# Mutational analysis of an antibody Fv designed against an Actinomycetes protein

## The starting interface

The starting design was an antibody Fv modelled against a helix and neighbouring loops of an unannotated Actinomycetes protein, or possibly one domain of it. All structures and binding effects described here were predicted by computation, and none was measured in a laboratory.

Target sequence: MRDAYFAETEMVSAERAVGRISADLIAPYPPGVAVVAPGEVLTQLIVQGLATTKAAGVRIAYATDPTLASYRVVKS

Starting design: VH: QVQLVQSGSEVKKPGASVTVSCKASGYNFLEYGFHWVRQAPGQGLEWIGWIQIYFNFANYGQKFEDRVSMTRETSISTAYMELRSLRSDDTAVYYCLTQRYGGGPLPEYWGQGTLVTVSS VL: DIQMTQSPSTLSASVGDRVTITCRASQTINTYLAWYQQKPGKAPNILIYKASTLQNGVPARFSGGGSGTEFTLTISGLQPDDFATYYCQQYKGSRSTFGQGTKVEIK

In silico complex, binder last:
């Protein structure tokens, strides 16, 4: 809520990102449509889906680390 | 064991459409993406496109962009490729292939292939 | 799309030979390059990805090299099972392409 508006963030590995709340908008490009919104929980299927997307040569937009070696998440 | 089983051979006339199905088993269908590749008789491999199953978006080769659609039905673990406005040079074996999670960027498991013949 | 050109188109060789197949990209693909082997009537099998990383289960006589625009597949000590057609594939960006293939034939 209001606390989330000012929440601190950290960068974590893909392994540690599962179950965390994304602080980033994340969109494959093409098509450029977000598959993760800020405030969304990074599920295992989401992290796996992004990994297969990157492995298929699809560019990742808007993420702080577009390689997705790390994810920007909300500190607990 | 991962298995990809494709629909049977098709004979089509020019101008028609064809849809090839690819049913997956032996793994969680939502965890992988799919590639589609074809090979005309006596010719090389040609990449058609790729679909991300969970996010449900696709990217197509430039040659096919206006004529191909890739979809899936998650409830039956099946991927589909439709090719429209068929021409005789679309005669080929069409393969579905799954992209292995964690194994690298490229498909590891291939379907048995589907022969599509386009003739007058 | 990025064009991939293989050479030679056909190669005749004997068991025990060292053979080299080359693949050139029309623009840099860094190391996003794979090699496949295909035998008649069969689906292709991946041999190498990331230009030089050997797929699990592929014999060590296969090796890959190169980066940028020029790549090689080398077979050291050709075996009877290696007579097949070989394809390179680029997978940089969202649109992949294959080379036209190289047929390796027994002399």
């Amino acid at each position: 809520m209001r606390d989330a508006y000012f929440a601190e963030t950290e960068m974590v590995s893909a392994e540690r990102a599962v179950g965390r709340i994304s602080a980033d908008l994340i969109a494959p490009y093409p098509p450029g449509v977000a598959v993760v919104a800020p405030g969304e929980v990074l599920t295992q299927l989401i992290v796996q889906g992004l990994a297969t997307t990157k492995a298929a040569g699809v560019r990742i937009a808007y993420a702080t680390d577009p390689t997705l070696a790390s994810y920007r998440v909300v500190k607990s | 064991q991962v298995q990809l089983v494709q629909s049977g051979s098709e004979v089509k006339k020019p101008g028609a459409s064809v849809t090839v199905s690819c049913k997956a088993s032996g793994y969680n269908f939502l965890e992988y993406g799919f590639h589609w590749v074809r090979q005309a008789p006596g010719q090389g491999l040609e990449w058609i496109g790729w679909i991300q199953i969970y996010f449900n978006f696709a990217n197509y080769g430039q040659k096919f962009e206006d004529r191909v659609s890739m979809t899936r039905e998650t409830s039956i673990s099946t991927a589909y490729m439709e090719l429209r406005s068929l021409r005789s040079d679309d005669t080929a074996v069409y393969y579905c292939l799954t992209q292995r999670y964690g194994g690298g960027p490229l498909p590891e498991y291939w379907g048995q292939g589907t022969l599509v013949t386009v003739s007058s | 799309d990025i064009q991939m050109t293989q050479s030679p188109s056909t190669l005749s060789a004997s068991v025990g030979d060292r053979v080299t197949i080359t693949c050139r990209a029309s623009q840099t693909i860094n190391t996003y390059l794979a090699w496949y082997q295909q035998k008649p009537g069969k689906a292709p099998n991946i041999l190498i990805y990331k230009a030089s990383t050997l797929q699990n289960g592929v014999p060590a006589r296969f090796s890959g090299g190169g980066s940028g625009t020029e790549f090689t597949l080398t077979i050291s000590g050709l075996q009877p099972d290696d007579f097949a057609t070989y394809y390179c594939q680029q997978y940089k960006g969202s649109r992949s392409t294959f080379g036209q293939g190289t047929k390796v034939e027994i002399k």

Residues were numbered sequentially along each chain, not by an antibody scheme, with VH and VL marking the binder's heavy and light chains.

In CDR-H2, VH Phe55 lay against target Val35, Ile46, Gly49 and Leu50, and VH Phe57 against target Pro28, Pro31, Thr53 and Val58. VH Trp50 and Tyr54 added further packing, while VH Gln52 hydrogen-bonded to target Thr52 and the Gly49 backbone. CDR-H1 and CDR-H3 met the target helix at Leu45, Gln48 and Thr52, and VL Ser94 formed a backbone-to-backbone hydrogen bond with target Gly57.

## CDR-H2 and neighbouring loops

In round 1, predicted binding after VH p.Asn28Lys/p.Phe55Tyr was greatly reduced relative to the template (the best design so far, initially the starting Fv). The variant could not be placed reliably on the target. VH Asn28 had only grazed target Leu45, whereas VH Phe55 occupied a hydrophobic patch where an added hydroxyl might be costly to bury, but the two effects were not separated.

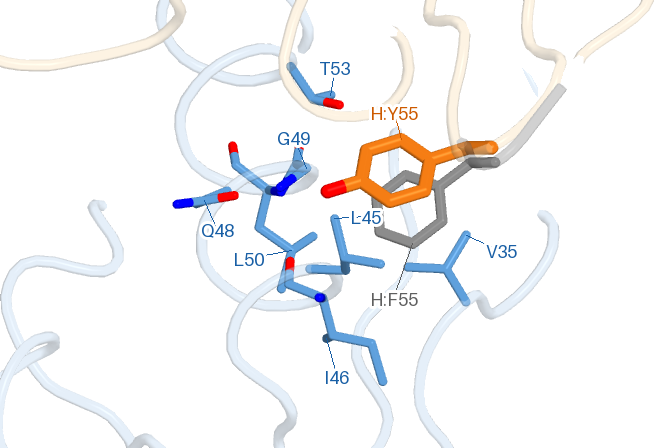
VH p.Phe55Tyr is overlaid on the template's pose near target Val35, Ile46 and Leu50, with the old side chain gray, the new one orange and target residues blue. Here and below, any dashes link polar atoms that lie close in one sampled model; some don't hold up in repeat predictions, and the text doesn't count them.

In round 2, VH p.Asn59Trp appeared unfavorable to modelled binding. The asparagine had lightly touched target Pro30 and Val58, and the tryptophan packed against Pro30 and hydrogen-bonded to its backbone. VH Phe57, however, exchanged its contact with target Thr53 for one with Val35, suggesting that the bulky indole disturbed nearby packing.

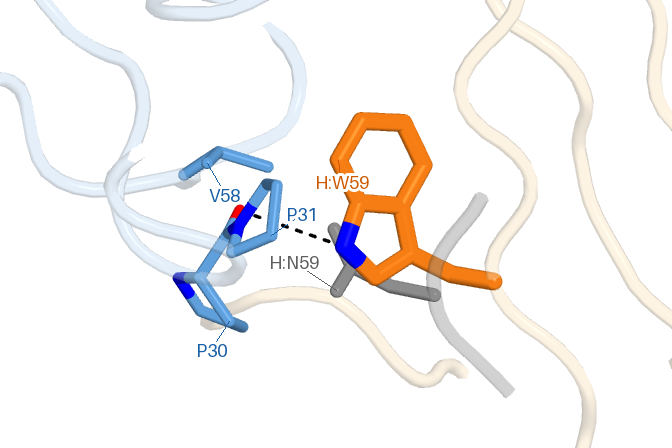
VH p.Asn59Trp is shown with target Pro30, Pro31 and Val58.

Round 3 altered the binder by VH p.Gln52Asn/p.Phe55Leu, and its predicted grip loosened sharply. No dependable binding geometry emerged. The shorter amide may have fallen short of target Gly49 and Thr52, and leucine may have filled the hydrophobic patch less well than a ring. Either could have caused the loss.

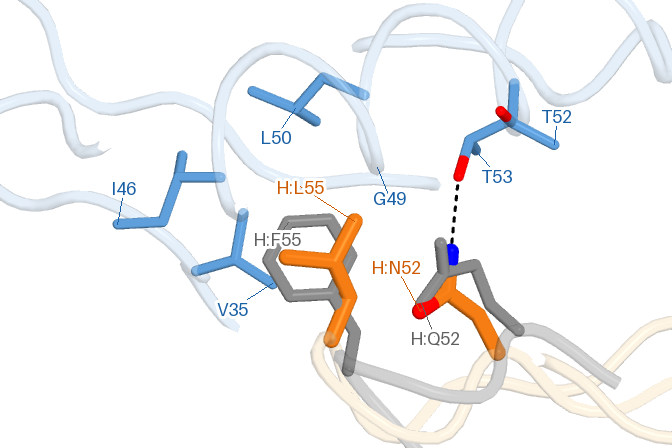
VH p.Gln52Asn/p.Phe55Leu is shown with target Val35, Ile46, Gly49, Leu50 and Thr52.

For VH p.Phe57Leu, in round 4, the computed effect on binding was strongly unfavorable. The complex could no longer be modelled with confidence. Aromatic faces pack well against proline rings, so target Pro28 and Pro31 probably needed more than hydrophobicity alone.

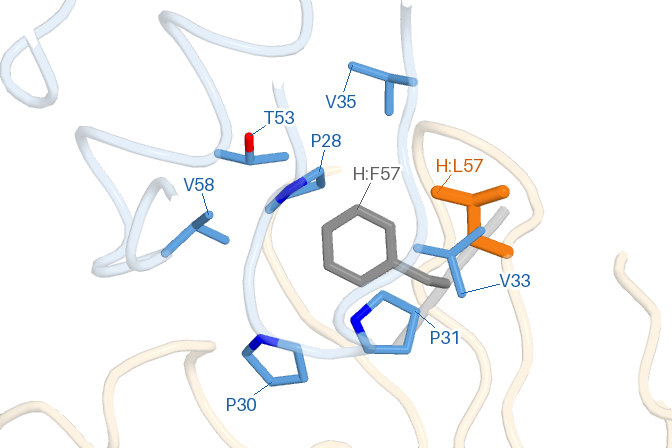
VH p.Phe57Leu is shown with target Pro28, Pro31, Thr53 and Val58.

Versus the template, the VH p.Phe55Leu/p.Arg100Tyr variant of round 5 was predicted to be much the weaker binder. Its position on the target was uncertain. VH Arg100 had made no consistent target contact, so loss of the VH Phe55 ring was the likelier cause, although an effect on CDR-H3 shape could not be excluded.

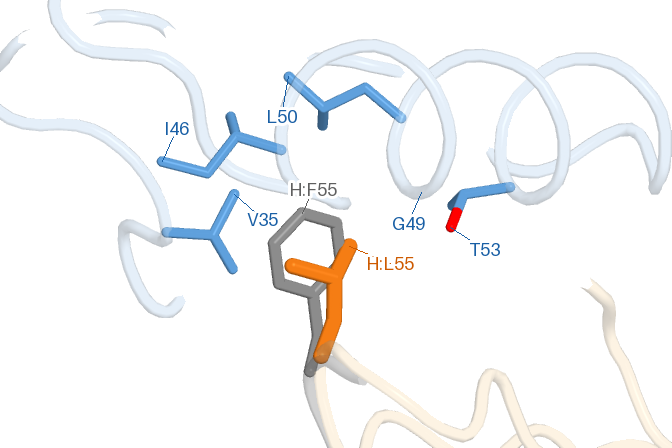
VH p.Phe55Leu is shown with target Val35, Ile46, Gly49 and Leu50.

Carrying VH p.Tyr32Ser in round 6, the binder formed a stronger predicted interaction than the template did. The tyrosine in CDR-H1 had only brushed target Thr52, and the serine made no persistent contact, but VH Tyr101 gained packing against target Ala51. Removing a bulky, little-used ring may have let CDR-H3 settle against the helix. This variant became the template.

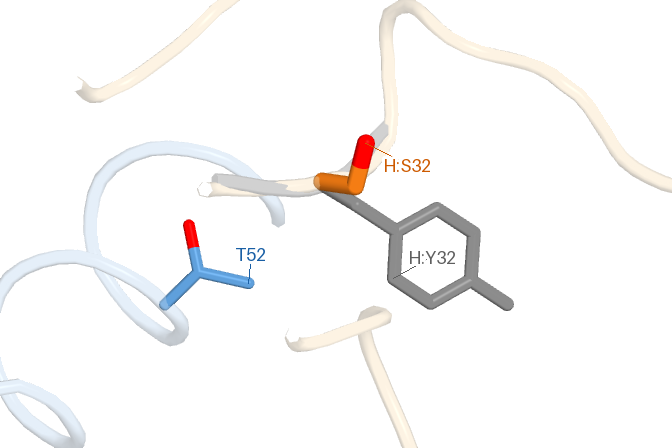
VH p.Tyr32Ser is shown with target Thr52.

In round 7, computed binding after VH p.Tyr54Ala was reduced. Alanine still reached target Leu45, as the tyrosine had, but VH Leu30 lost its own contact with that residue. The ring probably helped to organize a small hydrophobic cluster there.

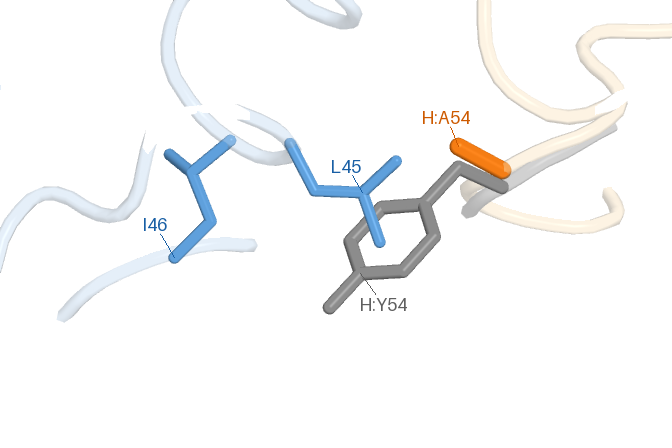
VH p.Tyr54Ala is shown with target Leu45 and Ile46.

Placed in the template in round 8, VH p.Phe55Val appeared highly unfavorable to predicted binding. This single mutation was enough to leave the Fv without a reliable placement. A short, branched side chain presumably could not span the patch formed by target Val35, Ile46, Gly49 and Leu50.

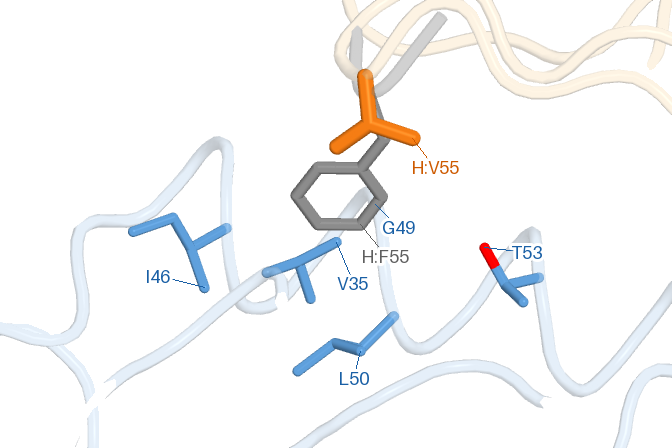
VH p.Phe55Val is overlaid on the template's pose near target Val35, Ile46 and Leu50.

Round 9 introduced VH p.Tyr54Asp/VL p.Gly93Ser, which greatly loosened the modelled grip. No trustworthy complex was obtained. Aspartate would have put a charge beside hydrophobic target Leu45, a plausible penalty. The contribution of the VL mutation, at a glycine that had skimmed target Ala56 and Gly57, remained unresolved.

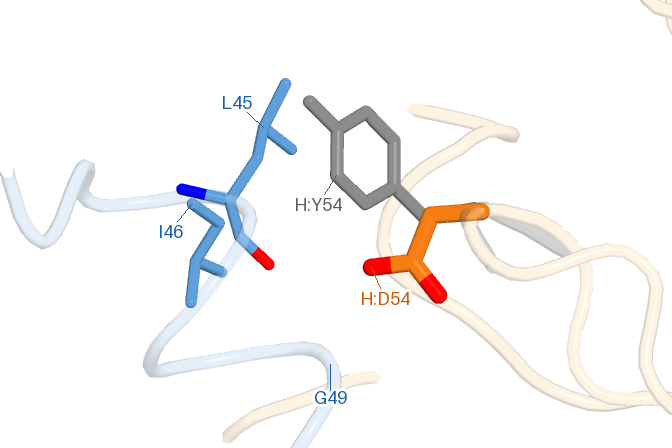
VH p.Tyr54Asp is overlaid on the template's pose near target Leu45, Ile46 and Gly49.

For VH p.Phe55Asn, in round 10, the predicted effect was strongly unfavorable. The binding geometry was again undefined, consistent with a small polar amide being a poor replacement for a phenyl ring among the target's aliphatic side chains.

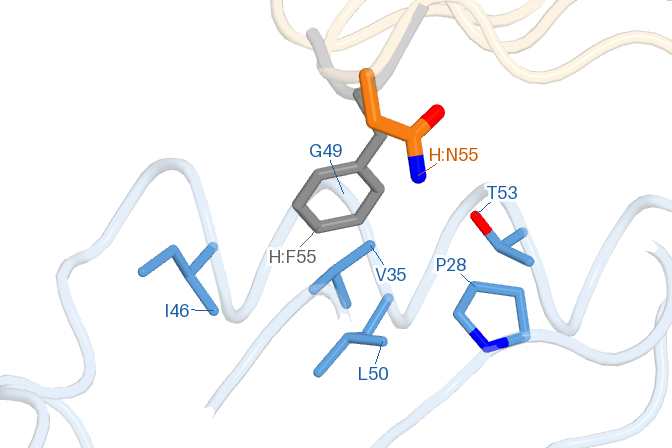
VH p.Phe55Asn is overlaid on the template's pose near target Val35, Ile46 and Leu50.

## CDR-L3 and the contacts along the helix

Versus the template, the VH p.Tyr101Phe/VL p.Gly93Arg variant of round 11 was predicted to be the stronger binder. VH Phe101 kept the tyrosine's contacts with target Gln48, Ala51 and Thr52, so that packing did not require the hydroxyl. VL Arg93 came close to target Arg59, a pairing of like charges that did not explain the gain. Both mutations were carried forward.

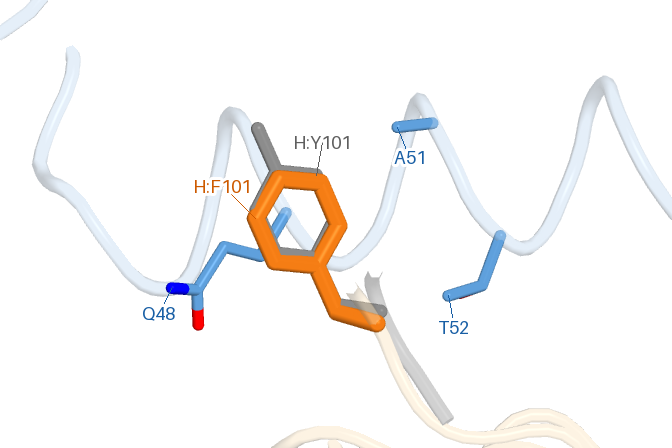
VH p.Tyr101Phe is shown with target Gln48, Ala51 and Thr52.

Carrying the reversion VL p.Arg93Gly in round 12, the binder formed a weaker computed interaction than the template did. The approach to target Arg59 gave way to the earlier faint contacts with Ala56 and Gly57. This isolated a benefit of the arginine despite its charge. Arginine side chains can stack on one another, which offered a possible but unproven explanation.

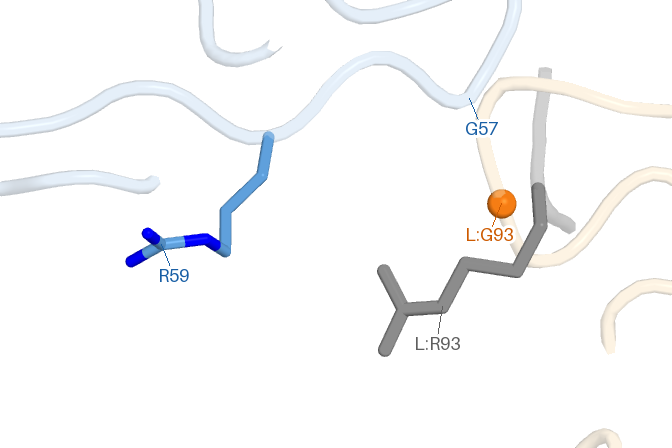
VL p.Arg93Gly is shown with target Gly57 and Arg59.

In round 13, predicted binding after VH p.Tyr54Val/VL p.Arg93Tyr was reduced. VH Tyr54 touched target Leu45 and Ile46 in this template, but valine reached only Leu45, and VL Tyr93 scarcely met target Ala56 and Gly57. Contacts also shifted elsewhere: VH Glu31 lost target Gln48, for example, and VH Phe101 traded target Ala51 for Leu45. The decline could not be assigned to either mutation alone.

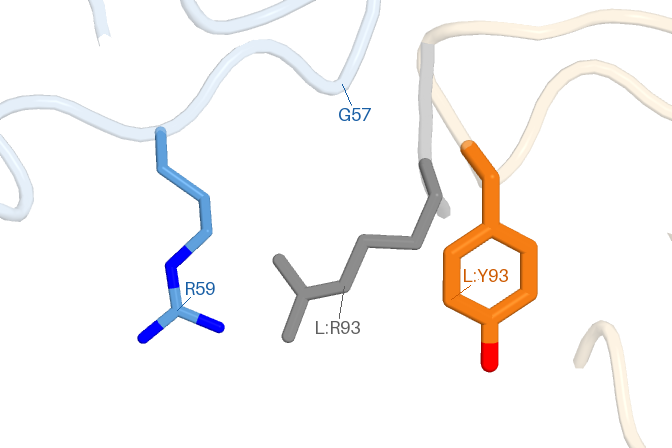
VL p.Arg93Tyr is shown with target Gly57 and Arg59.

In round 14, VL p.Tyr91Trp appeared unfavorable to modelled binding. Both rings made only marginal contact with target Ala55 and Gly57, so the contacts did not account for the result.

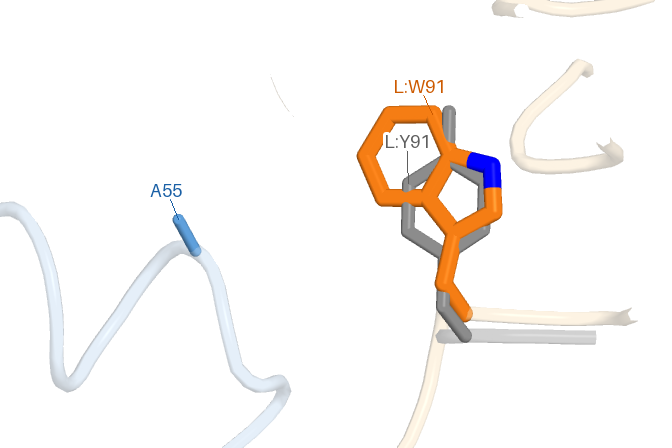
VL p.Tyr91Trp is shown with target Ala55.

## CDR-H2 and CDR-H1

Round 15 altered the binder by VH p.Phe57Asp, and its predicted grip became far looser. No credible placement was found. The mutation removed the ring that had covered target Pro28, Pro31 and Thr53, and a carboxylate was probably costly to desolvate against this largely nonpolar surface.

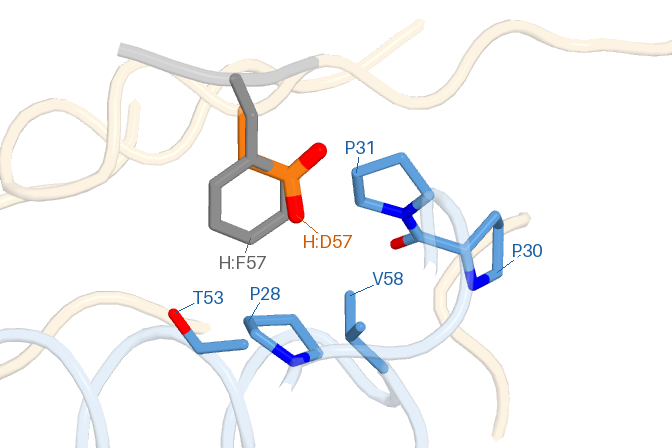
VH p.Phe57Asp is overlaid on the template's pose near target Pro28, Pro31 and Thr53.

For VH p.Phe55Val, repeated on the newer template in round 16, the computed effect was strongly unfavorable. As in round 8, the complex was poorly defined. The mutations acquired since then evidently did not compensate for removing the ring from the hydrophobic patch.

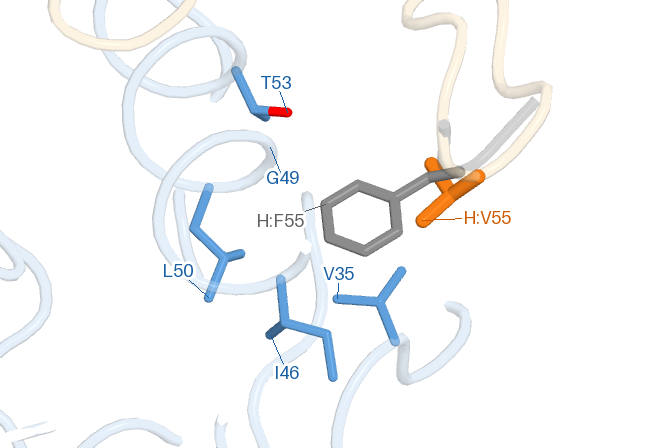
VH p.Phe55Val is overlaid on the template's pose near target Val35, Ile46, Gly49 and Leu50.

Versus the template, the VH p.Glu31Pro variant of round 17 was predicted to bind more strongly. Proline kept the glutamate's contact with target Gln48, added packing against Leu45 and formed a hydrogen bond from its backbone to Thr52. VH Gln99 also gained contact with target Ala55. The rigid ring may have held CDR-H1 in a shape that suited the helix, and the mutation was retained.

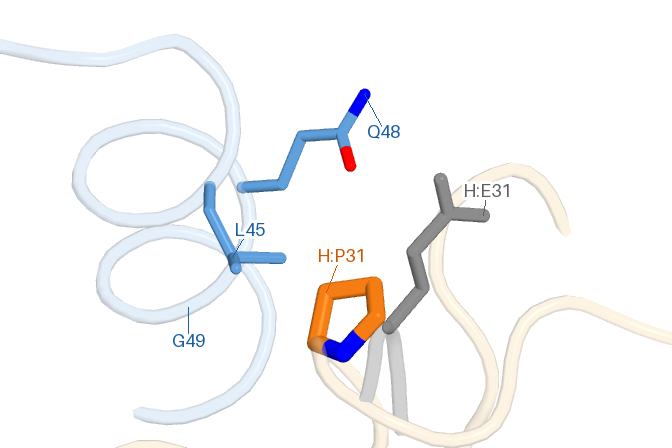
VH p.Glu31Pro is shown with target Leu45, Gln48 and Gly49.

## The interface as a whole

The best design carried VH p.Glu31Pro/p.Tyr32Ser/p.Tyr101Phe and VL p.Gly93Arg. Its predicted binding was far better than that of the starting Fv, and its interface was modelled with confidence.

Final design: VH: QVQLVQSGSEVKKPGASVTVSCKASGYNFLPSGFHWVRQAPGQGLEWIGWIQIYFNFANYGQKFEDRVSMTRETSISTAYMELRSLRSDDTAVYYCLTQRFGGGPLPEYWGQGTLVTVSS VL: DIQMTQSPSTLSASVGDRVTITCRASQTINTYLAWYQQKPGKAPNILIYKASTLQNGVPARFSGGGSGTEFTLTISGLQPDDFATYYCQQYKRSRSTFGQGTKVEIK

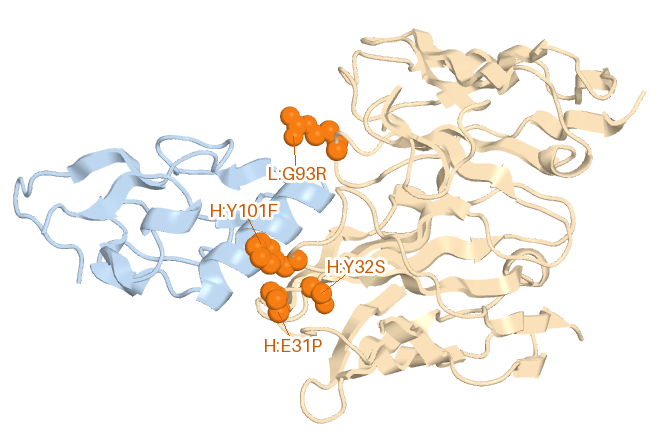
The final complex is shown with the target pale blue, the binder pale orange and the side chains that differ from the start as orange spheres.

Above all, the predictions favored two phenylalanines: VH Phe55 on target Val35, Ile46, Gly49 and Leu50, and VH Phe57 on target Pro28, Pro31 and Thr53. Around them, the best design kept aromatic packing from VH Trp50, Tyr54 and Phe101. Its hydrogen bonds joined VH Gln52 to target Thr52, and VH Asn59, VH Gln99 and VL Ser94 to the target backbone at Pro30, Ala55 and Gly57, respectively.

Outside that core, the predictions favored proline at VH position 31, a small serine at VH position 32 and arginine at VL position 93, which packed against target Arg59 in the final model. They disfavored shrinking VH Tyr54 and introducing tryptophan at VH position 59 or VL position 91. They weighed most heavily against replacing either central phenylalanine, as every variant that did so had far weaker predicted binding, even when the substitute was hydrophobic.